# Working through a nanobody against an LTD domain protein from *Adineta steineri*, one round at a time

The target is an LTD domain-containing protein from the bdelloid rotifer *Adineta steineri*, and the binder is a nanobody. The two starting sequences, each numbered from its first residue:

Target: MNLLESEDLGPVCIDECLPDGKYSQLANTSAIQDVDLTGWRLLRSVNNAPEISFAMPSNFKLDNRKSVKIYACDEDSERLPCDLVSSNISTWDVGHTIITRLLNDNDEEKAVHIQMIAK

Starting nanobody: QVQLVETGGGLVQAGGSLRLSCAASGNISNWRLAGWYRQAPGKQRELVAAILKRGGTAYADSVQGRFTISRDNAKNAVYLQMNSLTPEDTAVYFCNALVGDEDNPAKLEYYWGQGTQVTVSS

Folding the sequences together gives this model.
Amino acid sequence: MNLLESEDLGPVCIDECLPDGKYSQLANTSAIQDVDLTGWRLLRSVNNAPEISFAMPSNFKLDNRKSVKIYACDEDSERLPCDLVSSNISTWDVGHTIITRLLNDNDEEKAVHIQMIAK
Amino acid sequence: QVQLVETGGGLVQAGGSLRLSCAASGNISNWRLAGWYRQAPGKQRELVAAILKRGGTAYADSVQGRFTISRDNAKNAVYLQMNSLTPEDTAVYFCNALVGDEDNPAKLEYYWGQGTQVTVSS
């Protein structure tokens, strides 16, 4: 059983969450609009566990049509120079139910990605 | 606090049907994800079906085509219609939900019901 569902309220979406827990990915799907992600947070819950979180760095803008991967702090073998590494998350975790949310600096949910993986 | 109460379990003959209900004390429109899990004796709890706030659904392979998850916001409930039941469906069925906090709507919390027994006799 594989279900991927996402919802977003703007051009920034949660584009990819690897089942092995190496990274979470954000993409700006706008052709013209850059988005300032300063103060935003990415949250992830696996198998109904409490959310783990990553805060976007200060003064971070995701340019139009670009994406960024946010790696767990022990997983940097494939990352590009523009990618981010969490200082406090050793894994994004793996499981059969994976819920990833993007909150802005007012704690308003701007995107959600739900992945349910066949056993 | 959200409280989930499952109803509709019972004894049924193989080939029969049951409808499980999960009633919530809070507004169901705040549910991001609701689901049904089951646990047979001596086995691990497994996901049976899930439904998202916007209506997307997922099913375990073993129940695909026989079970249907749905929700009714007006009745503040989530349902599992179970058709063509077999003895292998015998288990305790649990409702689960991911719900927003009343004081902080961006904060999501998981809730579990106490479970309802389903027994399918041959």

The starting nanobody sat across a patch of target strands with loops at its edges. CDR2 did much of the work: the binder's L52 lay against the target's E5 and I114, A50 touched M116, A58 touched L3, and R54 formed a salt bridge with E7. From CDR1, the binder's R32 made salt bridges with the target's E7 and E109. Framework residue L47 rested on M1 and M116. In CDR3, L98 covered I99, L108 lay along R101, Y110 contacted N48 and I99, and the backbone of A106 hydrogen-bonded to R101. So the site offers two things side by side: greasy strand residues and a cluster of acids.

Every structure and every effect on binding here is a computed estimate, not a measurement, so take them as reasonable guesses. Each round changed the best design so far, which I'll call the parent.

## Round 1: L52→I

This CDR2 mutation swapped one greasy side chain for another of the same size, and predicted affinity was essentially unchanged, so the parent stayed. L52 had been packed against the target's E5 and I114. I52 kept both and added L4. The likely reason for the flat result is that the chemistry barely changed: neither side chain can offer E5 anything polar.

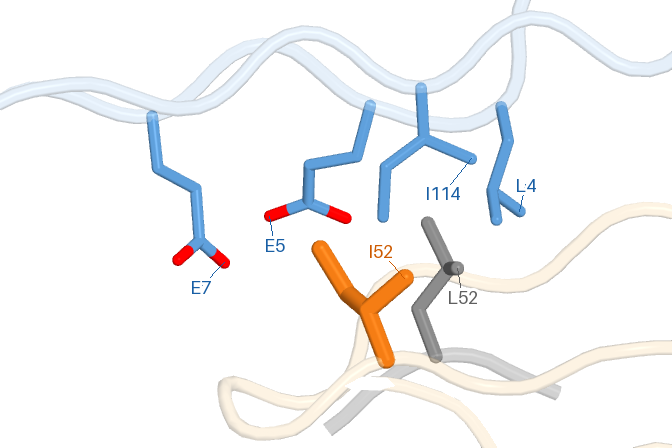
Close-up of L52→I near the target's L4, E5, E7 and I114, with the old side chain gray, the new one orange and the target's residues blue. Here and below, any dashes link polar atoms that lie close in one sampled model; the text follows the consensus of the predictions, so the two can differ.

## Round 2: Y59→L

Replacing this tyrosine, at the end of CDR2, with leucine was also computed to leave binding about where it was, and the parent was kept. Y59 only grazed the target's M1, and L59 did the same. With so little contact before or after, there was probably little to gain or lose.

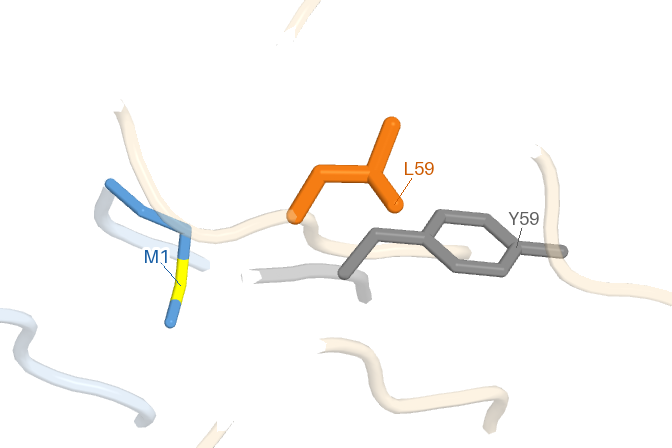
Close-up of Y59→L beside the target's M1.

## Round 3: A58→I

Here a small CDR2 side chain became a large greasy one, and the mutation is expected to enhance affinity; it became the new parent. A58 had reached only the target's L3. I58 packed against M1, N2, L3, M116, I117 and A118, while neighboring L52 picked up L3 and R54 gained contacts with E5, including a backbone hydrogen bond. The probable cause is size plus greasiness: isoleucine can cover a mostly apolar patch that alanine was too small to fill.

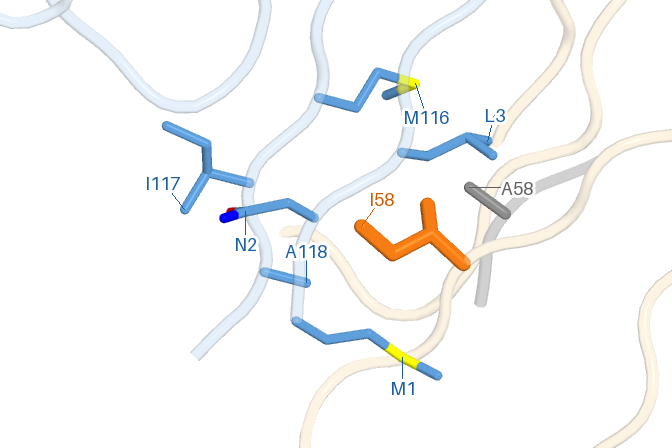
Close-up of A58→I among the target's M1, N2, L3, M116, I117 and A118.

## Round 4: I58→N

The same position was then changed to asparagine, and computed binding went down, so I58 stayed in the parent. Of the six target residues I58 had touched, N58 kept only L3. The binder's K53 did gain a salt bridge with the target's E7, but that evidently didn't make up the difference. A polar side chain is presumably a poor match for this greasy surface.

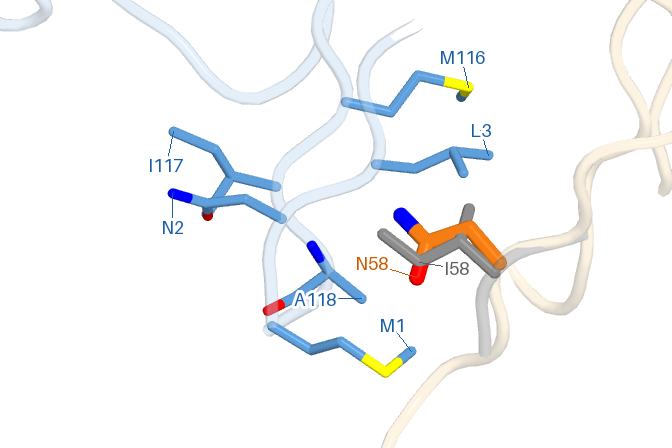
Close-up of I58→N among the target's M1, N2, L3, M116, I117 and A118.

## Round 5: A106→D/K107→F

Two neighboring CDR3 residues changed together, and the pair is predicted to weaken binding by a large margin; the parent was unchanged. Before, A106 held the target's R101 through a backbone hydrogen bond and rested on D107, while K107 just brushed R101. Afterwards the model could not place either new residue reliably, so there are no trustworthy new contacts to read. One possible factor is that D106 brought a negative charge close to the target's own D107, but the pair was never split, so neither mutation can be blamed alone.

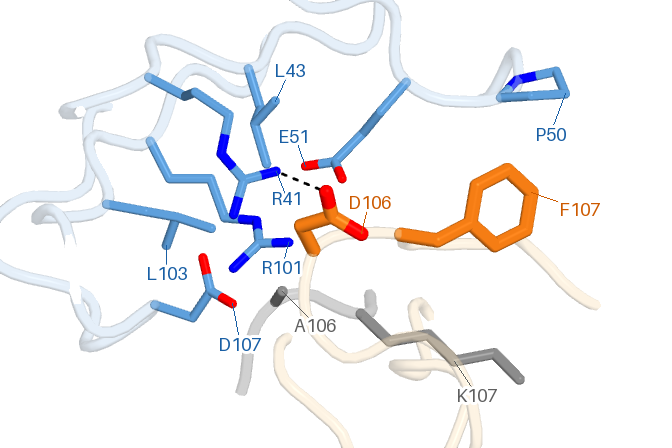
Close-up of A106→D/K107→F near the target's R41, L43, P50, E51, R101, L103 and D107.

## Round 6: L52→T

Position 52 came up again, this time with a smaller, polar side chain, and the result is predicted to bind more tightly than the parent, which it replaced. L52 had packed on the target's L3, E5 and I114. T52 gave up L3 and I114 but kept E5 and added a hydrogen bond to it. The backbone of G56 also bonded to E5, while R54 lost its own backbone bond there. The hydroxyl is the likely advantage, since it can satisfy an acidic neighbor in a way that leucine and isoleucine cannot.

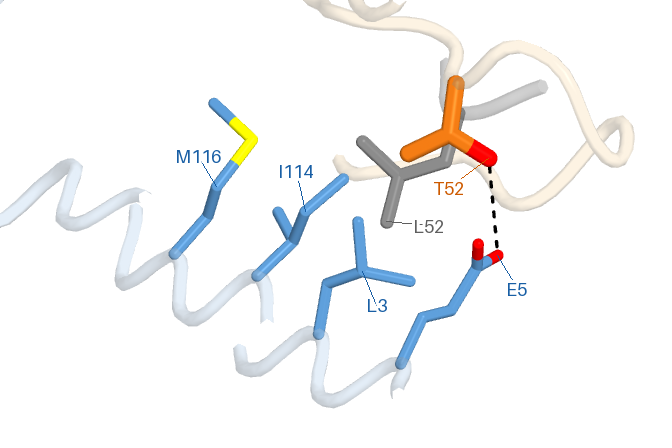
Close-up of L52→T near the target's L3, E5, I114 and M116.

## Round 7: R32→G/L108→R

This pair removed an arginine from CDR1 and put one into CDR3, and it is predicted to bind far more weakly; the parent carried on. R32 had made a salt bridge with the target's E109, and G32 made no lasting contact. L108 had lain on the target's R101, whereas R108 formed salt bridges with E7 and E109 and a backbone hydrogen bond to R101. On paper that looks like a fair trade, so the contacts alone don't explain the size of the drop. Placing a positive charge near the target's R101 may have hurt, but the two mutations were not tested apart.

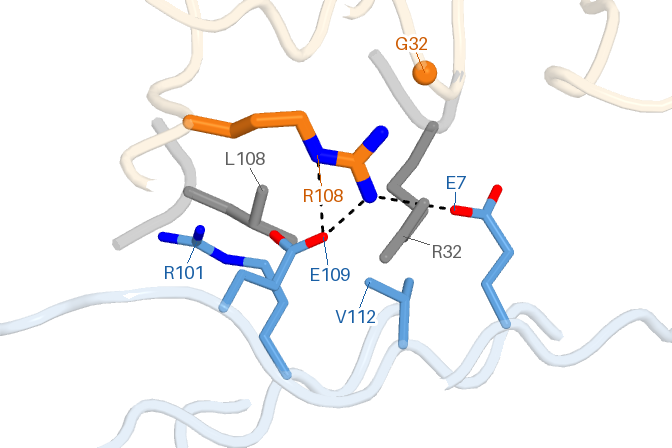
Close-up of L108→R/R32→G near the target's E7, R101, E109 and V112, with the old binder laid onto the new pose.

## Round 8: R32→L/K53→R

Another pair followed, in CDR1 and CDR2, and computed binding went up, making this the new parent. R32 gave up its salt bridge with the target's E109, and L32 packed on V112 and I114 instead. K53 had made no lasting contact, while R53 formed salt bridges with both E7 and E109. The binder's T52 also regained I114, and D61 hydrogen-bonded to the backbone of M1. It looks as if the charge moved to a position that could serve both acids, freeing position 32 to cover greasy residues, though the pair can't be divided into separate contributions.

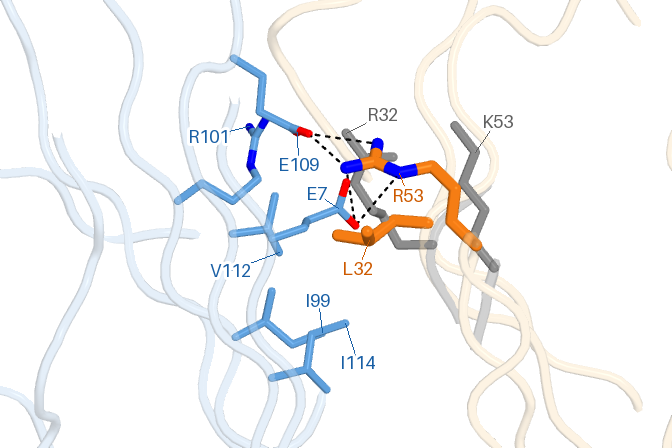
Close-up of R32→L/K53→R near the target's E7, I99, R101, E109, V112 and I114.

## Round 9: T57→Q/L98→Y

One mutation fell in CDR2 and one in CDR3, and together they are expected to enhance affinity; the pair was carried forward. Q57 just skimmed the target's M1 and L3, exactly as T57 had. L98 had packed on I99, and Y98 kept that contact while adding a hydrogen bond to E51. Elsewhere, Q64 lost its contact with M1. The contacts point to tyrosine, which is both aromatic and able to hydrogen-bond, but this round alone doesn't rule out a contribution from Q57.

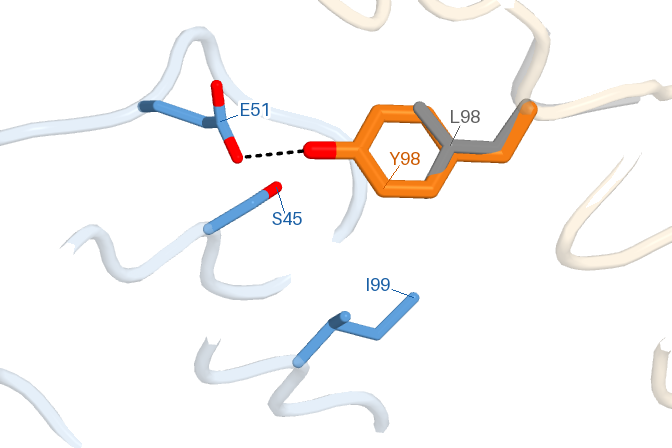
Close-up of L98→Y near the target's S45, E51 and I99.

## Round 10: Y110→R

With this CDR3 tyrosine changed to arginine, the design is predicted to bind more weakly, and the parent was retained. The direct contacts looked the same: both Y110 and R110 packed on the target's N48 and hydrogen-bonded to it. The visible change was next door, where the binder's Y98 swapped its bond to E51 for one to the backbone of N47. Losing the aromatic ring at 110 may be part of the cost, but the contacts give only a partial account.

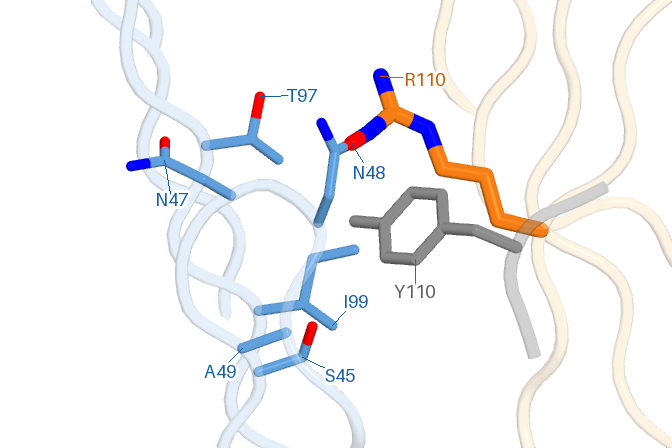
Close-up of Y110→R near the target's S45, N47, N48, A49, T97 and I99.

## Round 11: Y98→A

This mutation cut the CDR3 tyrosine back to alanine, and it is predicted to weaken binding, leaving the parent in place. Y98 had packed on the target's I99 and hydrogen-bonded to E51; A98 only skimmed I99. L33 moved onto I99 and L108 shifted from R101 to E51, but N30 lost its hydrogen bond to E109 and L32 its contact with I114. Alanine is probably too small, and has no polar group, to do what tyrosine did.

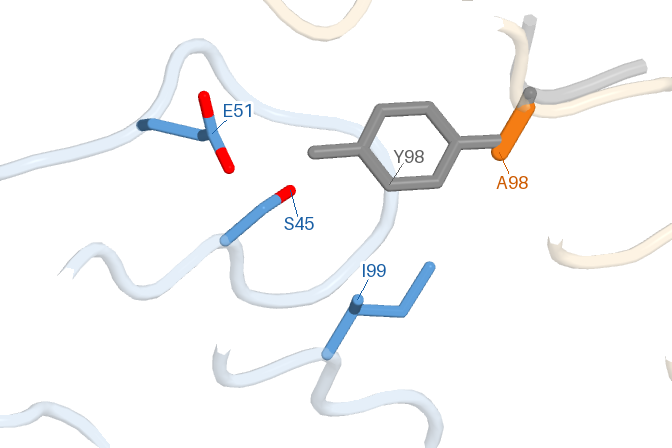
Close-up of Y98→A near the target's S45, E51 and I99.

## Round 12: G56→N

Giving this CDR2 glycine a polar side chain is predicted to reduce affinity, so G56 stayed. G56 had merely brushed the target's L3 and E5, and N56 gained a hydrogen bond to E5. R54 also gained one to the backbone of S6. Against that, the binder's N30 lost its bond to E109, Y59 its packing on M1, and Y98 exchanged E51 for N48. The new bond seems to have come at the expense of others, though the tally doesn't settle the matter.

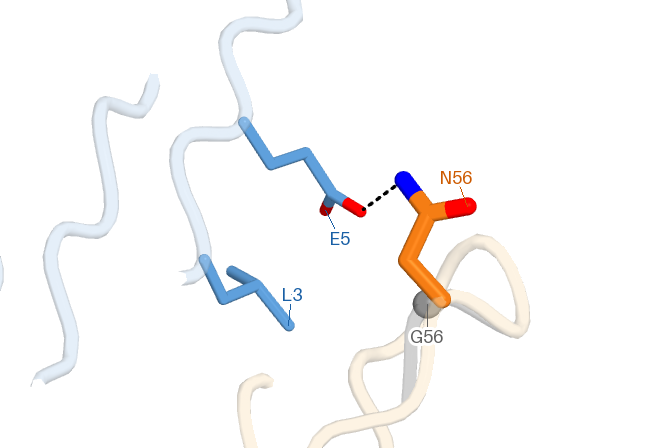
Close-up of G56→N near the target's L3 and E5.

## Round 13: Y110→Q

Position 110 was tried next as glutamine, and computed binding went down; the parent held. Y110's packing and hydrogen bond to the target's N48 shrank to a glancing touch. The binder's N30 and Y98 also lost their hydrogen bonds to E109 and E51. Glutamine is polar but lacks the aromatic surface, which is likely what was missed.

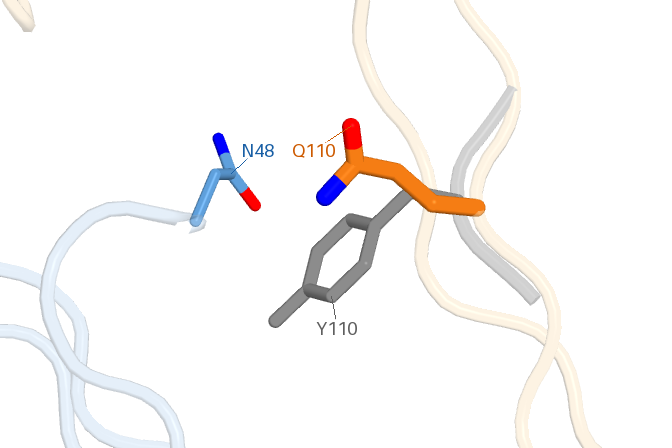
Close-up of Y110→Q near the target's N48, with the old binder laid onto the new pose.

## Round 14: Y110→K

Lysine at the same position is also expected to reduce affinity, and the parent did not change. K110 left N48 but hydrogen-bonded to the target's S45 and to the backbone of N47 and A49. Meanwhile N30, Y59 and Y98 lost their contacts with E109, M1 and E51. Since even several new polar bonds didn't compensate, the aromatic ring again seems the best explanation.

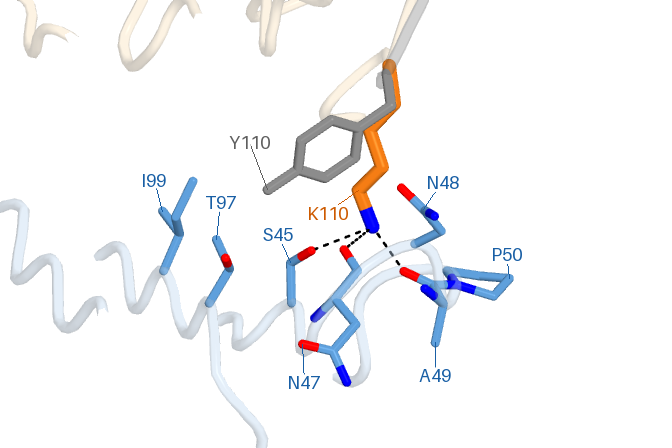
Close-up of Y110→K near the target's S45, N47, N48, A49, P50, T97 and I99.

## Round 15: R53→P

The CDR2 arginine became proline, and binding is predicted to be much weaker, so R53 was kept. R53 had formed salt bridges with the target's E7 and E109, while P53 barely reached E5 and I114. L32 also lost I114, Y59 lost M1, and D61 lost K119. Proline carries no charge to offer the two acids, which probably accounts for much of the drop.

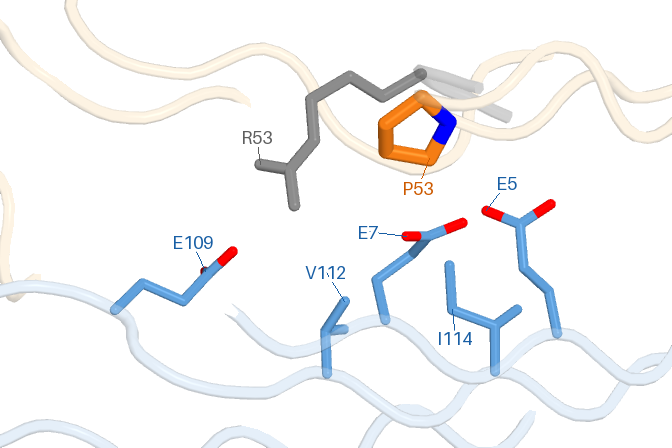
Close-up of R53→P near the target's E5, E7, E109, V112 and I114.

## Where it ended up

The best design was the parent from round 9, carrying A58→I, L52→T, R32→L, K53→R, T57→Q and L98→Y. It is predicted to bind far more tightly than the starting nanobody, and its modelled interface is a confident one.

Final nanobody: QVQLVETGGGLVQAGGSLRLSCAASGNISNWLLAGWYRQAPGKQRELVAAITRRGGQIYADSVQGRFTISRDNAKNAVYLQMNSLTPEDTAVYFCNAYVGDEDNPAKLEYYWGQGTQVTVSS

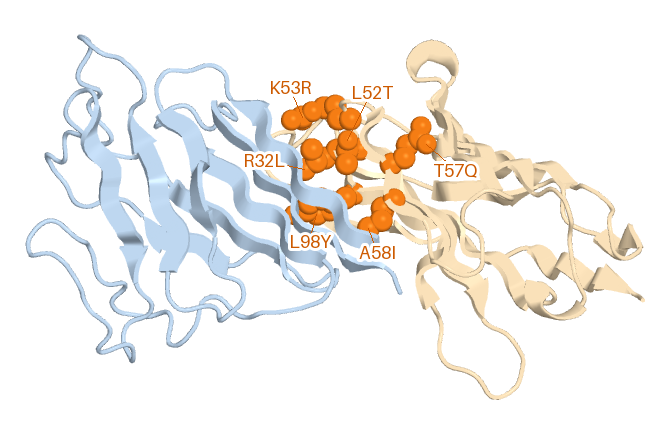
The whole final complex, with the target pale blue, the binder pale orange and the side chains that differ from the start shown as orange spheres.

## What this target wants from a binder

The predictions favor matching each side chain to the patch beneath it. Position 58 faces the greasy strand surface around the target's M1, L3, M116, I117 and A118, and wants a large apolar side chain; alanine and asparagine both did worse than isoleucine. Position 52 sits by E5 and favors a small side chain that can hydrogen-bond, with threonine ahead of leucine.

Position 53 wants a positive charge facing E7 and E109. Proline there was very costly, while arginine's edge over lysine is less certain because it arrived together with R32→L. Leucine at 32 suits V112 and I114, with the same caveat.

In CDR3, the predictions favor tyrosine at 98, against I99 and E51, and at 110, against N48. Alanine fell short at 98, as did arginine, glutamine and lysine at 110. Glycine is best left alone at 56.

What to avoid is polar side chains over the greasy strands, and new hydrogen bonds that disturb contacts already in place. Be cautious, too, around the target's R101 and D107: both pairs that altered 106 and 107, or 108 along with 32, were predicted to be heavily damaging, though which mutation did the harm remains open.